Q: The target is a bacterial STAS/SEC14 domain-containing protein: MGFPGPLMTSYTLLPLGELARVTVEGQFDLASTQALVLDIARDAGAAGKNLLVDIRGVRSRLSFPDVYRVVQVVLEHPEAYSGRIALLDDYNAQFEKAQFFEASSSVAGIQARTFLEESEAIAWLHGPA

The starting minibinder is: MKFIFDINDNDDDWLEFLRELLKRLKKKYYESKGNPEIREEFYEKYLVLKKIFRREEKKQKKQ

The two are predicted to dock like this:
Amino acid sequence: MGFPGPLMTSYTLLPLGELARVTVEGQFDLASTQALVLDIARDAGAAGKNLLVDIRGVRSRLSFPDVYRVVQVVLEHPEAYSGRIALLDDYNAQFEKAQFFEASSSVAGIQARTFLEESEAIAWLHGPA
Amino acid sequence: MKFIFDINDNDDDWLEFLRELLKRLKKKYYESKGNPEIREEFYEKYLVLKKIFRREEKKQKKQ
Repeated sequence: MGFPGPLMTSYTLLPLGELARVTVEGQFDLASTQALVLDIARDAGAAGKNLLVDIRGVRSRLSFPDVYRVVQVVLEHPEAYSGRIALLDDYNAQFEKAQFFEASSSVAGIQARTFLEESEAIAWLHGPA
Repeated sequence: MKFIFDINDNDDDWLEFLRELLKRLKKKYYESKGNPEIREEFYEKYLVLKKIFRREEKKQKKQ
């Protein structure tokens, strides 16, 4: 018995009025990350809202070019990603990938910021534009 | 969007893409002159990306 266990990914989407929380856990590659971006874009409770994306549980295998390939999918759904995106992370080896997402997406007008503290992320998501 | 969207792991294309991103972030910094908070955000993003670029450039030179 027993399933092989190593490639587990999961996320939950919680709509909270004008905000949606996405909590992400597991090991993500390019394909599963792009699938997450598409799932968010298609979710009526999340599309067009300010997003708190909690990636503290993510173990990513993305290169920097792969992160930009994820940004490209976001840019293909501009109405779904018209709000602010707060990436809530830990200080870890992958933190710089979140910062790269922030920087590269911001060039194209996406409002993205990376945070280490949930309260700061939530304050920014509720703050004046 | 004016960027080339089909980026691969080819060192020449990747470094040139990062240079273009740096150029565009610097432009956003100058264009945000009337809003100090936004201007500081683009400056910080530029510094992060510049650090990434310099490290990626060193990796290419070690080959």

A: All structures and outcomes here are computed predictions, not measurements.

Q: Round 1 mutates the binder's loop with I4F and I7V. I4 has no steady contact, and I7 grazes target P65, Y68 and R69. Can I order this without worrying about losing binding?

A: Yes, predicted binding holds steady. F4 only brushes target Y68 and V7 rests on P65, apparently too little to matter. The starting design remains the current lead.

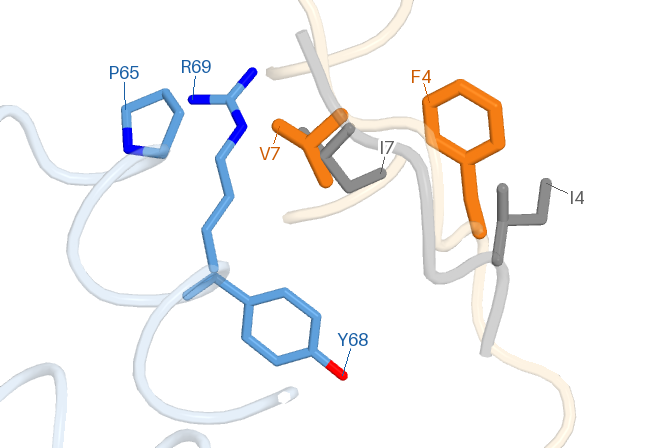
I7V and I4F near target P65, Y68 and R69, with old side chains gray, new ones orange and target residues blue. Each close-up shows one of several predicted models, with close polar atoms joined by dashes; only those that persist from model to model count as bonds in the text.

Q: Round 2 tries K28Y and K45H. K28, in helix 1, skims target S106 and V107. K45, in helix 2, lies against target E102, A103 and S106, salt-bridging E102 and hydrogen-bonding to the A112 backbone. Will this variant bind worse?

A: Yes, it is predicted to. Y28 meets target V107, but H45 keeps only the packing against E102 and A103. Histidine, shorter and mostly uncharged, probably cannot replace lysine's polar links.

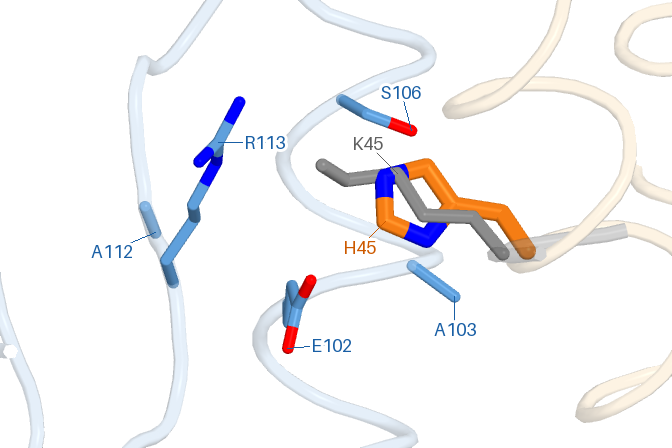
K45H beside target E102, A103, S106, A112 and R113.

Q: Round 3 pairs K28G, at that lightly touching lysine, with F42Y in helix 2, where F42 leans on target S106. Is the effect on affinity enhancing, neutral or detrimental?

A: Detrimental, as modelled. Neither new residue holds a steady contact. Glycine may loosen helix 1, or tyrosine's hydroxyl may fit poorly.

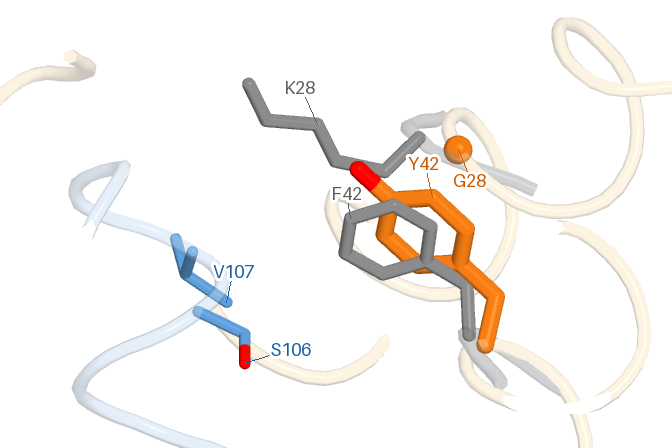
K28G and F42Y near target S106 and V107.

Q: Round 4 brings K45R and R55K. K45 links to target E102 and the A112 backbone, and R55 salt-bridges target E96. Do they leave binding intact?

A: Yes, and predicted binding improves, making this the current lead. R45 keeps lysine's contacts, despite nearing positive target R113. K55 keeps the E96 bridge and adds packing there, while binder E56 reaches target F64. Arginine's broad hydrogen-bonding tip may suit the site, though neither mutation is tested alone.

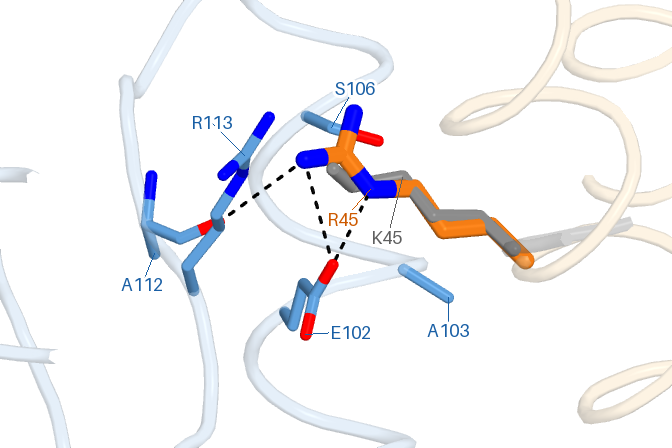
K45R among target E102, A103, S106, A112 and R113.

Q: Round 5 has F5L and F17L. In the current lead, F5 lacks a steady contact and F17 rests on target Y68. If we swap these in, does the binder hold on differently?

A: Not really; the predicted hold is the same, so the current lead stays. Both leucines meet target Y68, and L5 makes backbone hydrogen bonds with Y68 and Q72. Position 17 seems not to need a ring.

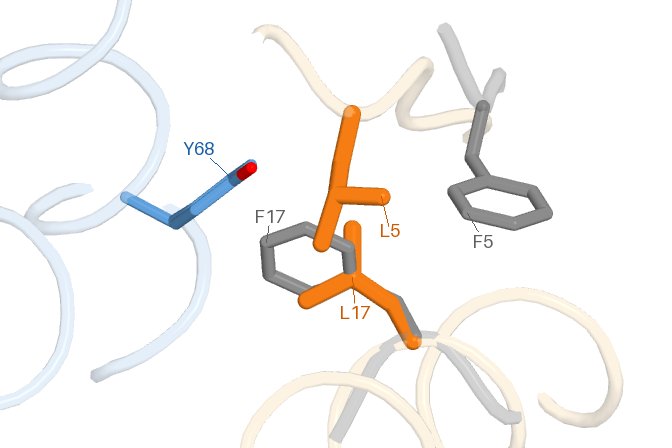
F5L and F17L by target Y68, with the old binder laid onto the new pose.

Q: Round 6 tests K28L and E41A. K28 now lies against target V107, while E41 touches and salt-bridges target R113. Where does this stand relative to the current lead?

A: Level in predicted binding, and it is not kept. L28 only grazes target S106 and V107, and A41 has no steady contact, suggesting that bridge is dispensable.

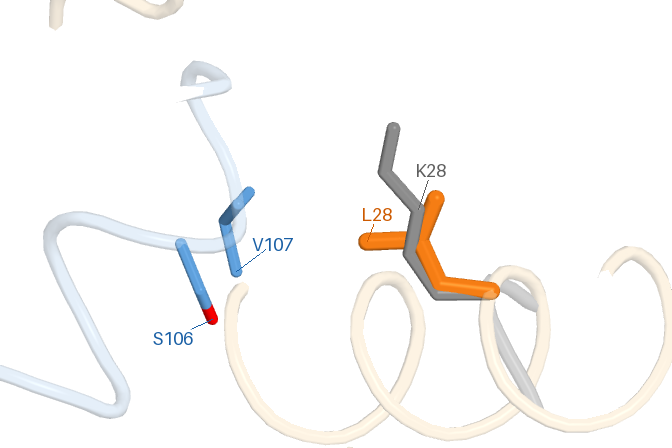
K28L beside target S106 and V107.

Q: Round 7 combines I7Y, W14V, K28L and R45F. On the target, I7 touches P65 and R69, W14 covers F64, P65 and F100, K28 meets V107, and R45 links E102 and A112. Can I order it without losing binding?

A: No, binding is expected to drop sharply. No reliable pose emerges, so new contacts are unknown. Shrinking W14 and removing R45's polar tip are both plausible causes.

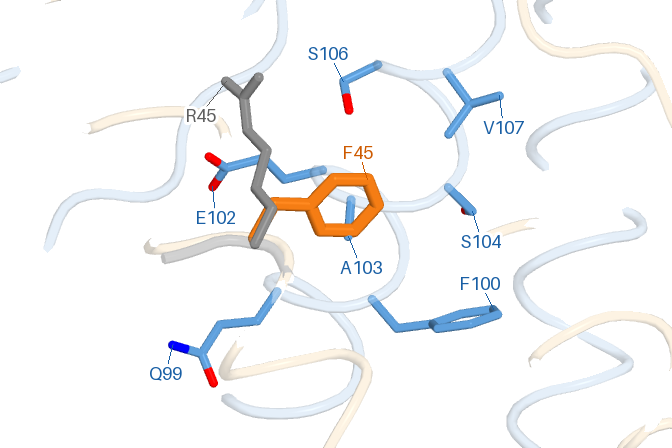
R45F laid onto the earlier design's pose, near target F100, E102, A103 and S106.

Q: Round 8 makes L21M and F42W. L21 contacts target F100 and V107, and F42 contacts S106. Is this going to bind worse?

A: No, about equally in the prediction, and the current lead stands. M21 turns to target Y68 and S104, while W42 spans S106 and V107. The binder seems to trade one set of packing contacts for a comparable one.

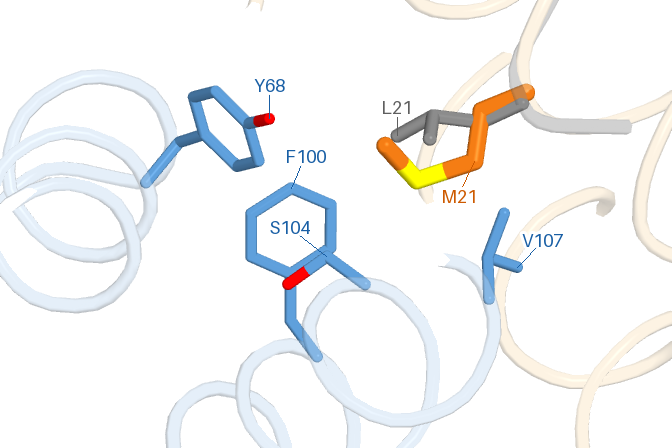
L21M among target Y68, F100, S104 and V107.

Q: Round 9 carries F3L, I7V, L18R and R45K. On the target, F3 meets V107, I7 meets P65 and R69, L18 sits on F100, and R45 links E102 and A112. How would you classify the effect?

A: Detrimental to predicted affinity. L3 and V7 reach target Y68 and K45 keeps the polar links, but R18 and binder I52 both leave target F100. A charge probably suits that aromatic surface poorly, and reverting position 45 may also cost something.

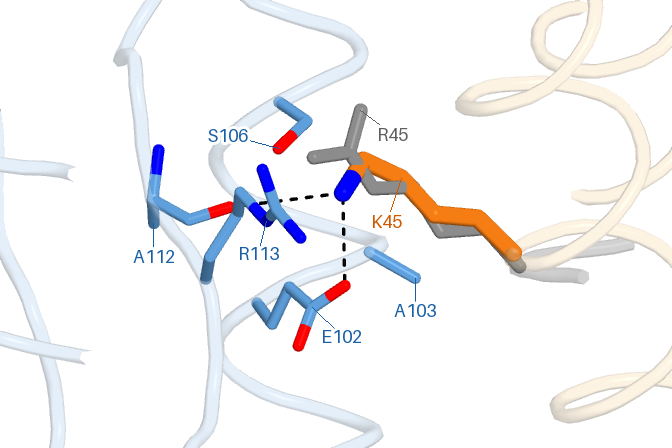
R45K beside target E102, A103, S106, A112 and R113.

Q: Round 10 is N8E with F42Q. N8 has no steady target partner, and F42 rests on target S106. Does binding stay intact?

A: No, predicted binding is impaired. Neither new residue engages, and binder E41 sits near target E102, acid against acid. That repulsion or the loss of hydrophobic bulk at 42 may contribute.

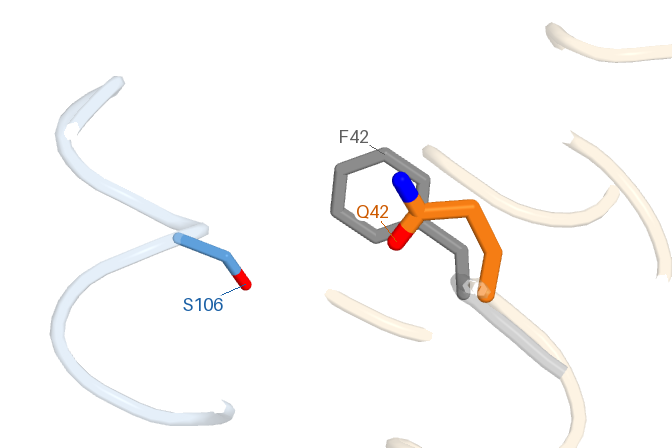
F42Q near target S106.

Q: Round 11 introduces L18F, L25M, E41H and L49F. L18 and L49 press on target F100, L25 on V107, and E41 pairs with R113. Does the binder hold on any differently?

A: Yes, it is predicted to lose much of its hold. F18 and F49 still meet target F100, M25 moves to A103, and H41 makes only glancing contacts. The pose shifts, and binder R45 loses target A103, S106 and the A112 hydrogen bond. The bulkier rings may push the helices out of place.

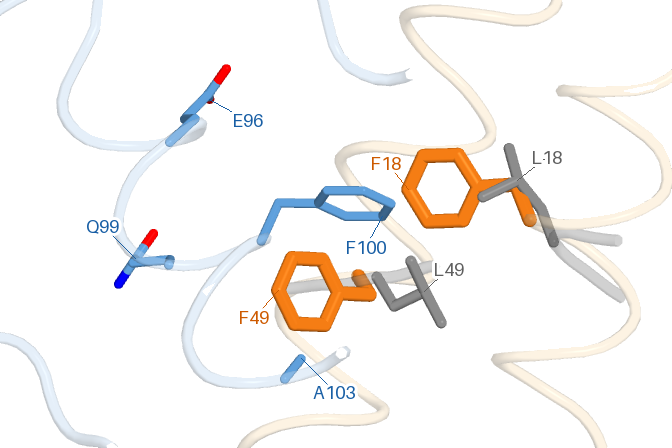
L49F and L18F near target E96, Q99, F100 and A103.

Q: Round 12 tries I7L, F42L, K55L and E56N. On the target, I7 touches P65 and R69, F42 touches S106, K55 bridges E96, and E56 lies on F64. Where does it stand against the current lead?

A: Far behind in computed binding. L7 keeps only target P65, L42 and L55 hardly reach their partners, and N56 disengages. Losing the E96 bridge and F64 contact together may loosen this end of helix 2.

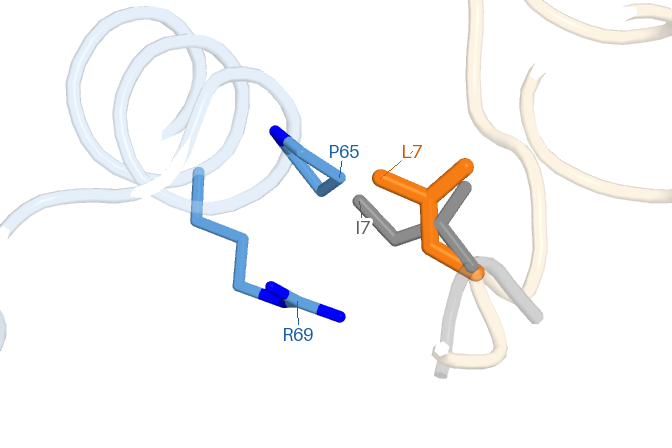
I7L beside target P65 and R69.

Q: Round 13 has F3I, I7P, W14F and E41R. Their present target partners are V107 for F3, P65 and R69 for I7, F64, P65 and F100 for W14, and R113 for E41. Can I order this without worry?

A: Yes, binding is expected to hold steady, though the current lead stays. I3 brushes target Y68 and Q72, P7 keeps R69, and F14 keeps F64 and P65, so a smaller aromatic may suffice. R41, though near positive target R113, bridges E102 and hydrogen-bonds to the T114 backbone, possibly offsetting lost packing.

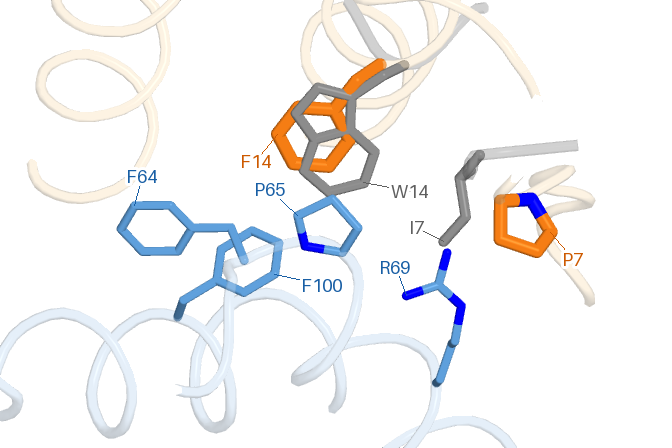
W14F and I7P with target F64, P65, R69 and F100.

Q: Round 14 takes just F3I and I7P, from contacts with target V107 and with P65 and R69, respectively. Will it bind worse?

A: No, about equally as modelled, and it is not carried forward. P7 keeps both partners, while I3 merely skims target Y68. These loop positions appear tolerant.

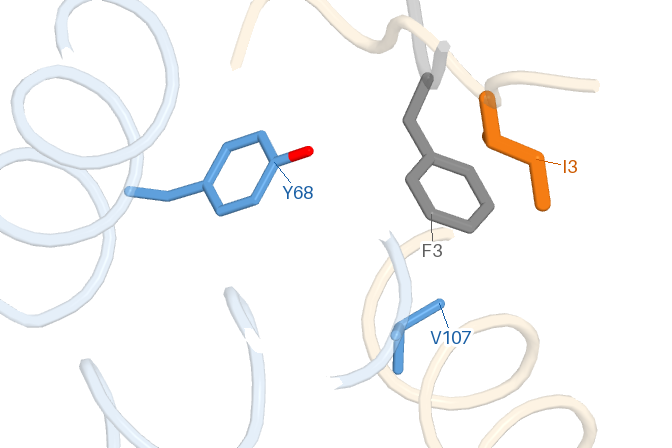
F3I near target Y68 and V107.

Q: Round 15 pairs W14R with E56L. W14 covers target F64, P65 and F100, and E56 also touches F64. Enhancing, neutral or detrimental?

A: Strongly detrimental in the prediction, with no dependable pose to inspect. Putting a charge where a ring covers a hydrophobic patch is the likelier problem, but E56L cannot be cleared.

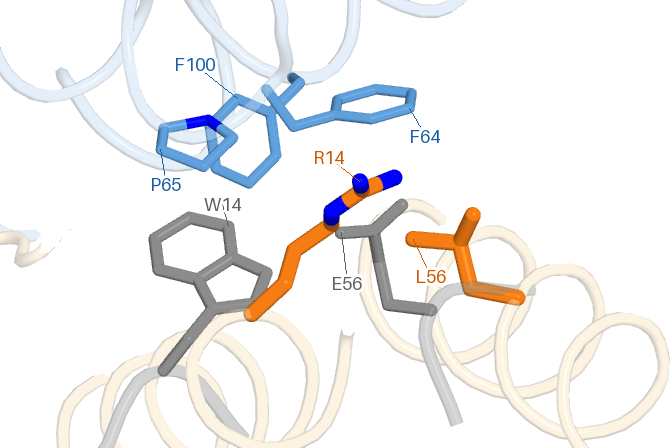
W14R and E56L with target F64, P65 and F100.

Q: Round 16 combines I7P, F17L, E41R and I52V. On the target, I7 meets P65 and R69, F17 meets Y68, E41 bridges R113, and I52 touches F64 and F100. Do they leave binding intact?

A: Yes, and predicted binding improves, so this becomes the current lead. P7 keeps target R69, L17 and V52 retain their partners, and R41 bridges E102. Binder W14 and L21 gain target Y68, although L21 leaves F100 and binder F42 leaves S106. Smaller side chains may let the helices settle differently. Only I52V is absent from earlier neutral rounds, but the gain could need the combination.

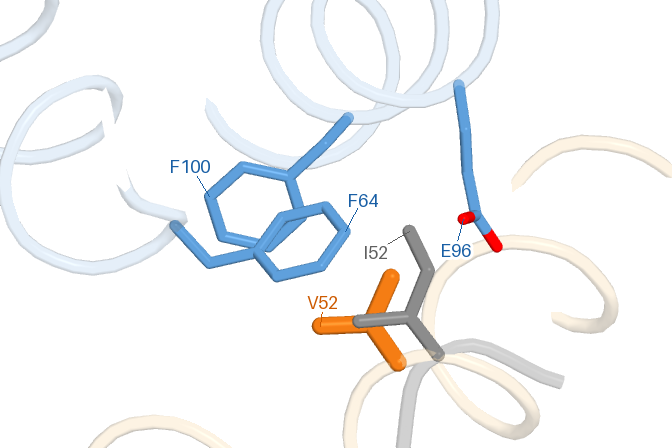
I52V among target F64, E96 and F100.

Q: Round 17 makes F3M, L18M, V48L and L49K. F3 now rests on target Y68 with a backbone hydrogen bond to Q72, V48 touches target Q99, and L18 and L49 meet F100. Does the swap change the hold?

A: Yes, the predicted hold is far weaker, and the binder finds no convincing pose. Burying lysine against target F100 is a likely cause, though the other mutations may contribute.

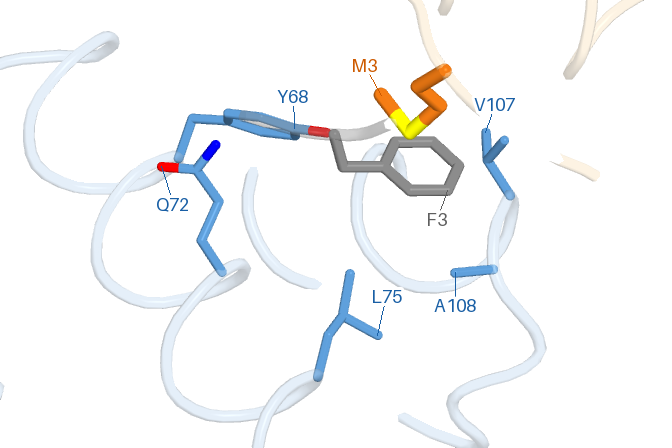
F3M laid onto the earlier design's pose, near target Y68, Q72, L75, V107 and A108.

Q: Round 18 tests F3P and F53W. F3 has those links to target Y68 and Q72, while F53 has no steady contact. Where does this variant stand?

A: Level with the current lead in predicted binding, so it is not kept. Neither P3 nor W53 engages the target, suggesting that F3's contacts add little.

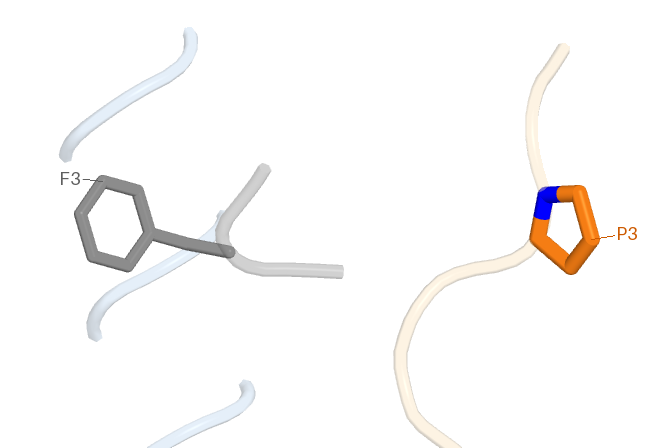
F3P with the old binder laid onto the new pose and no target residue close enough to draw.

Q: Round 19 brings I4R, F5M, L25I and R41L. On the target, I4 grazes Q72, F5 meets P65, L25 meets V107, and R41 bridges E102. Can I order it without losing binding?

A: Yes, computed binding holds steady, leaving the current lead in place. R4 still grazes target Q72, I25 keeps V107, and M5 lies against Y68 and Q72, with a backbone hydrogen bond to Q72. L41 gives up the bridge, which is perhaps minor or offset by those gains.

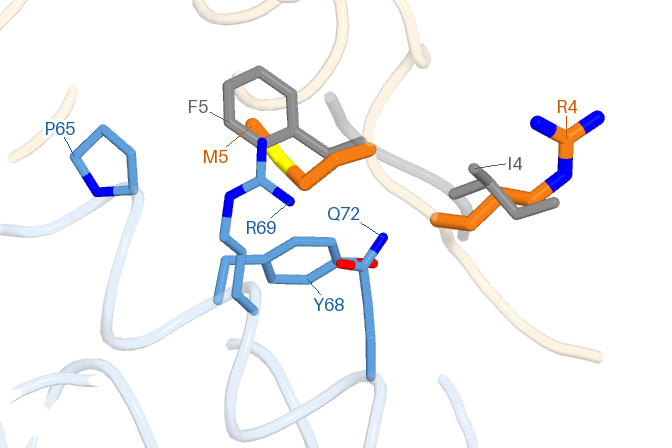
F5M and I4R near target P65, Y68, R69 and Q72.

Q: Which design is best overall?

A: The one from round 16, carrying I7P, F17L, E41R, K45R, I52V and R55K. It has a confidently modelled interface and is predicted to bind far better than the start: MKFIFDPNDNDDDWLELLRELLKRLKKKYYESKGNPEIRERFYERYLVLKKVFRKEEKKQKKQ

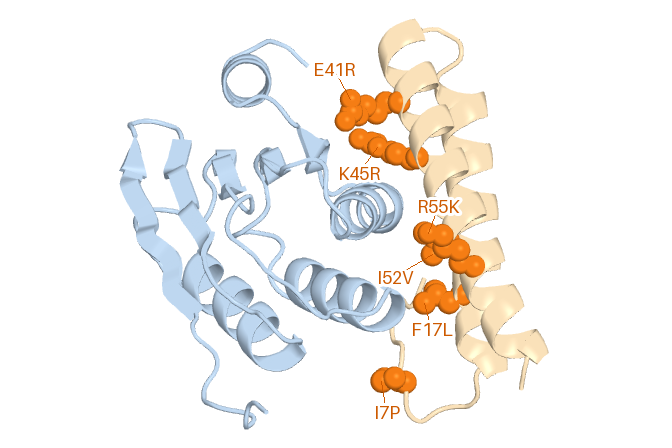
The whole final complex, with the target pale blue, the binder pale orange and side chains that differ from the start as orange spheres.

Q: What does this target want from a binder?

A: Mutations always come in groups here, so single-position lessons are inferences. The predictions favor a hydrophobic face over target F64, P65, Y68, F100 and V107. On the binder, that means an aromatic at 14, leucines at 18 and 49, and modest nonpolar side chains at 17, 21, 25 and 52.

They also favor long, positive side chains beside that face: arginine at 45, reaching target E102 and the A112 backbone, and lysine at 55 for target E96. Phenylalanine or tryptophan fares best at binder position 42, although its S106 contact can vanish harmlessly and does not explain the preference. Position 41 and loop positions 3, 4, 5 and 7 accept varied residues.

The changes to avoid are those seen in variants predicted to bind worse: charges at 14, 18 or 49, a small residue at 14, rings at 45 or at both 18 and 49, and giving up the contacts at 55 and 56 together.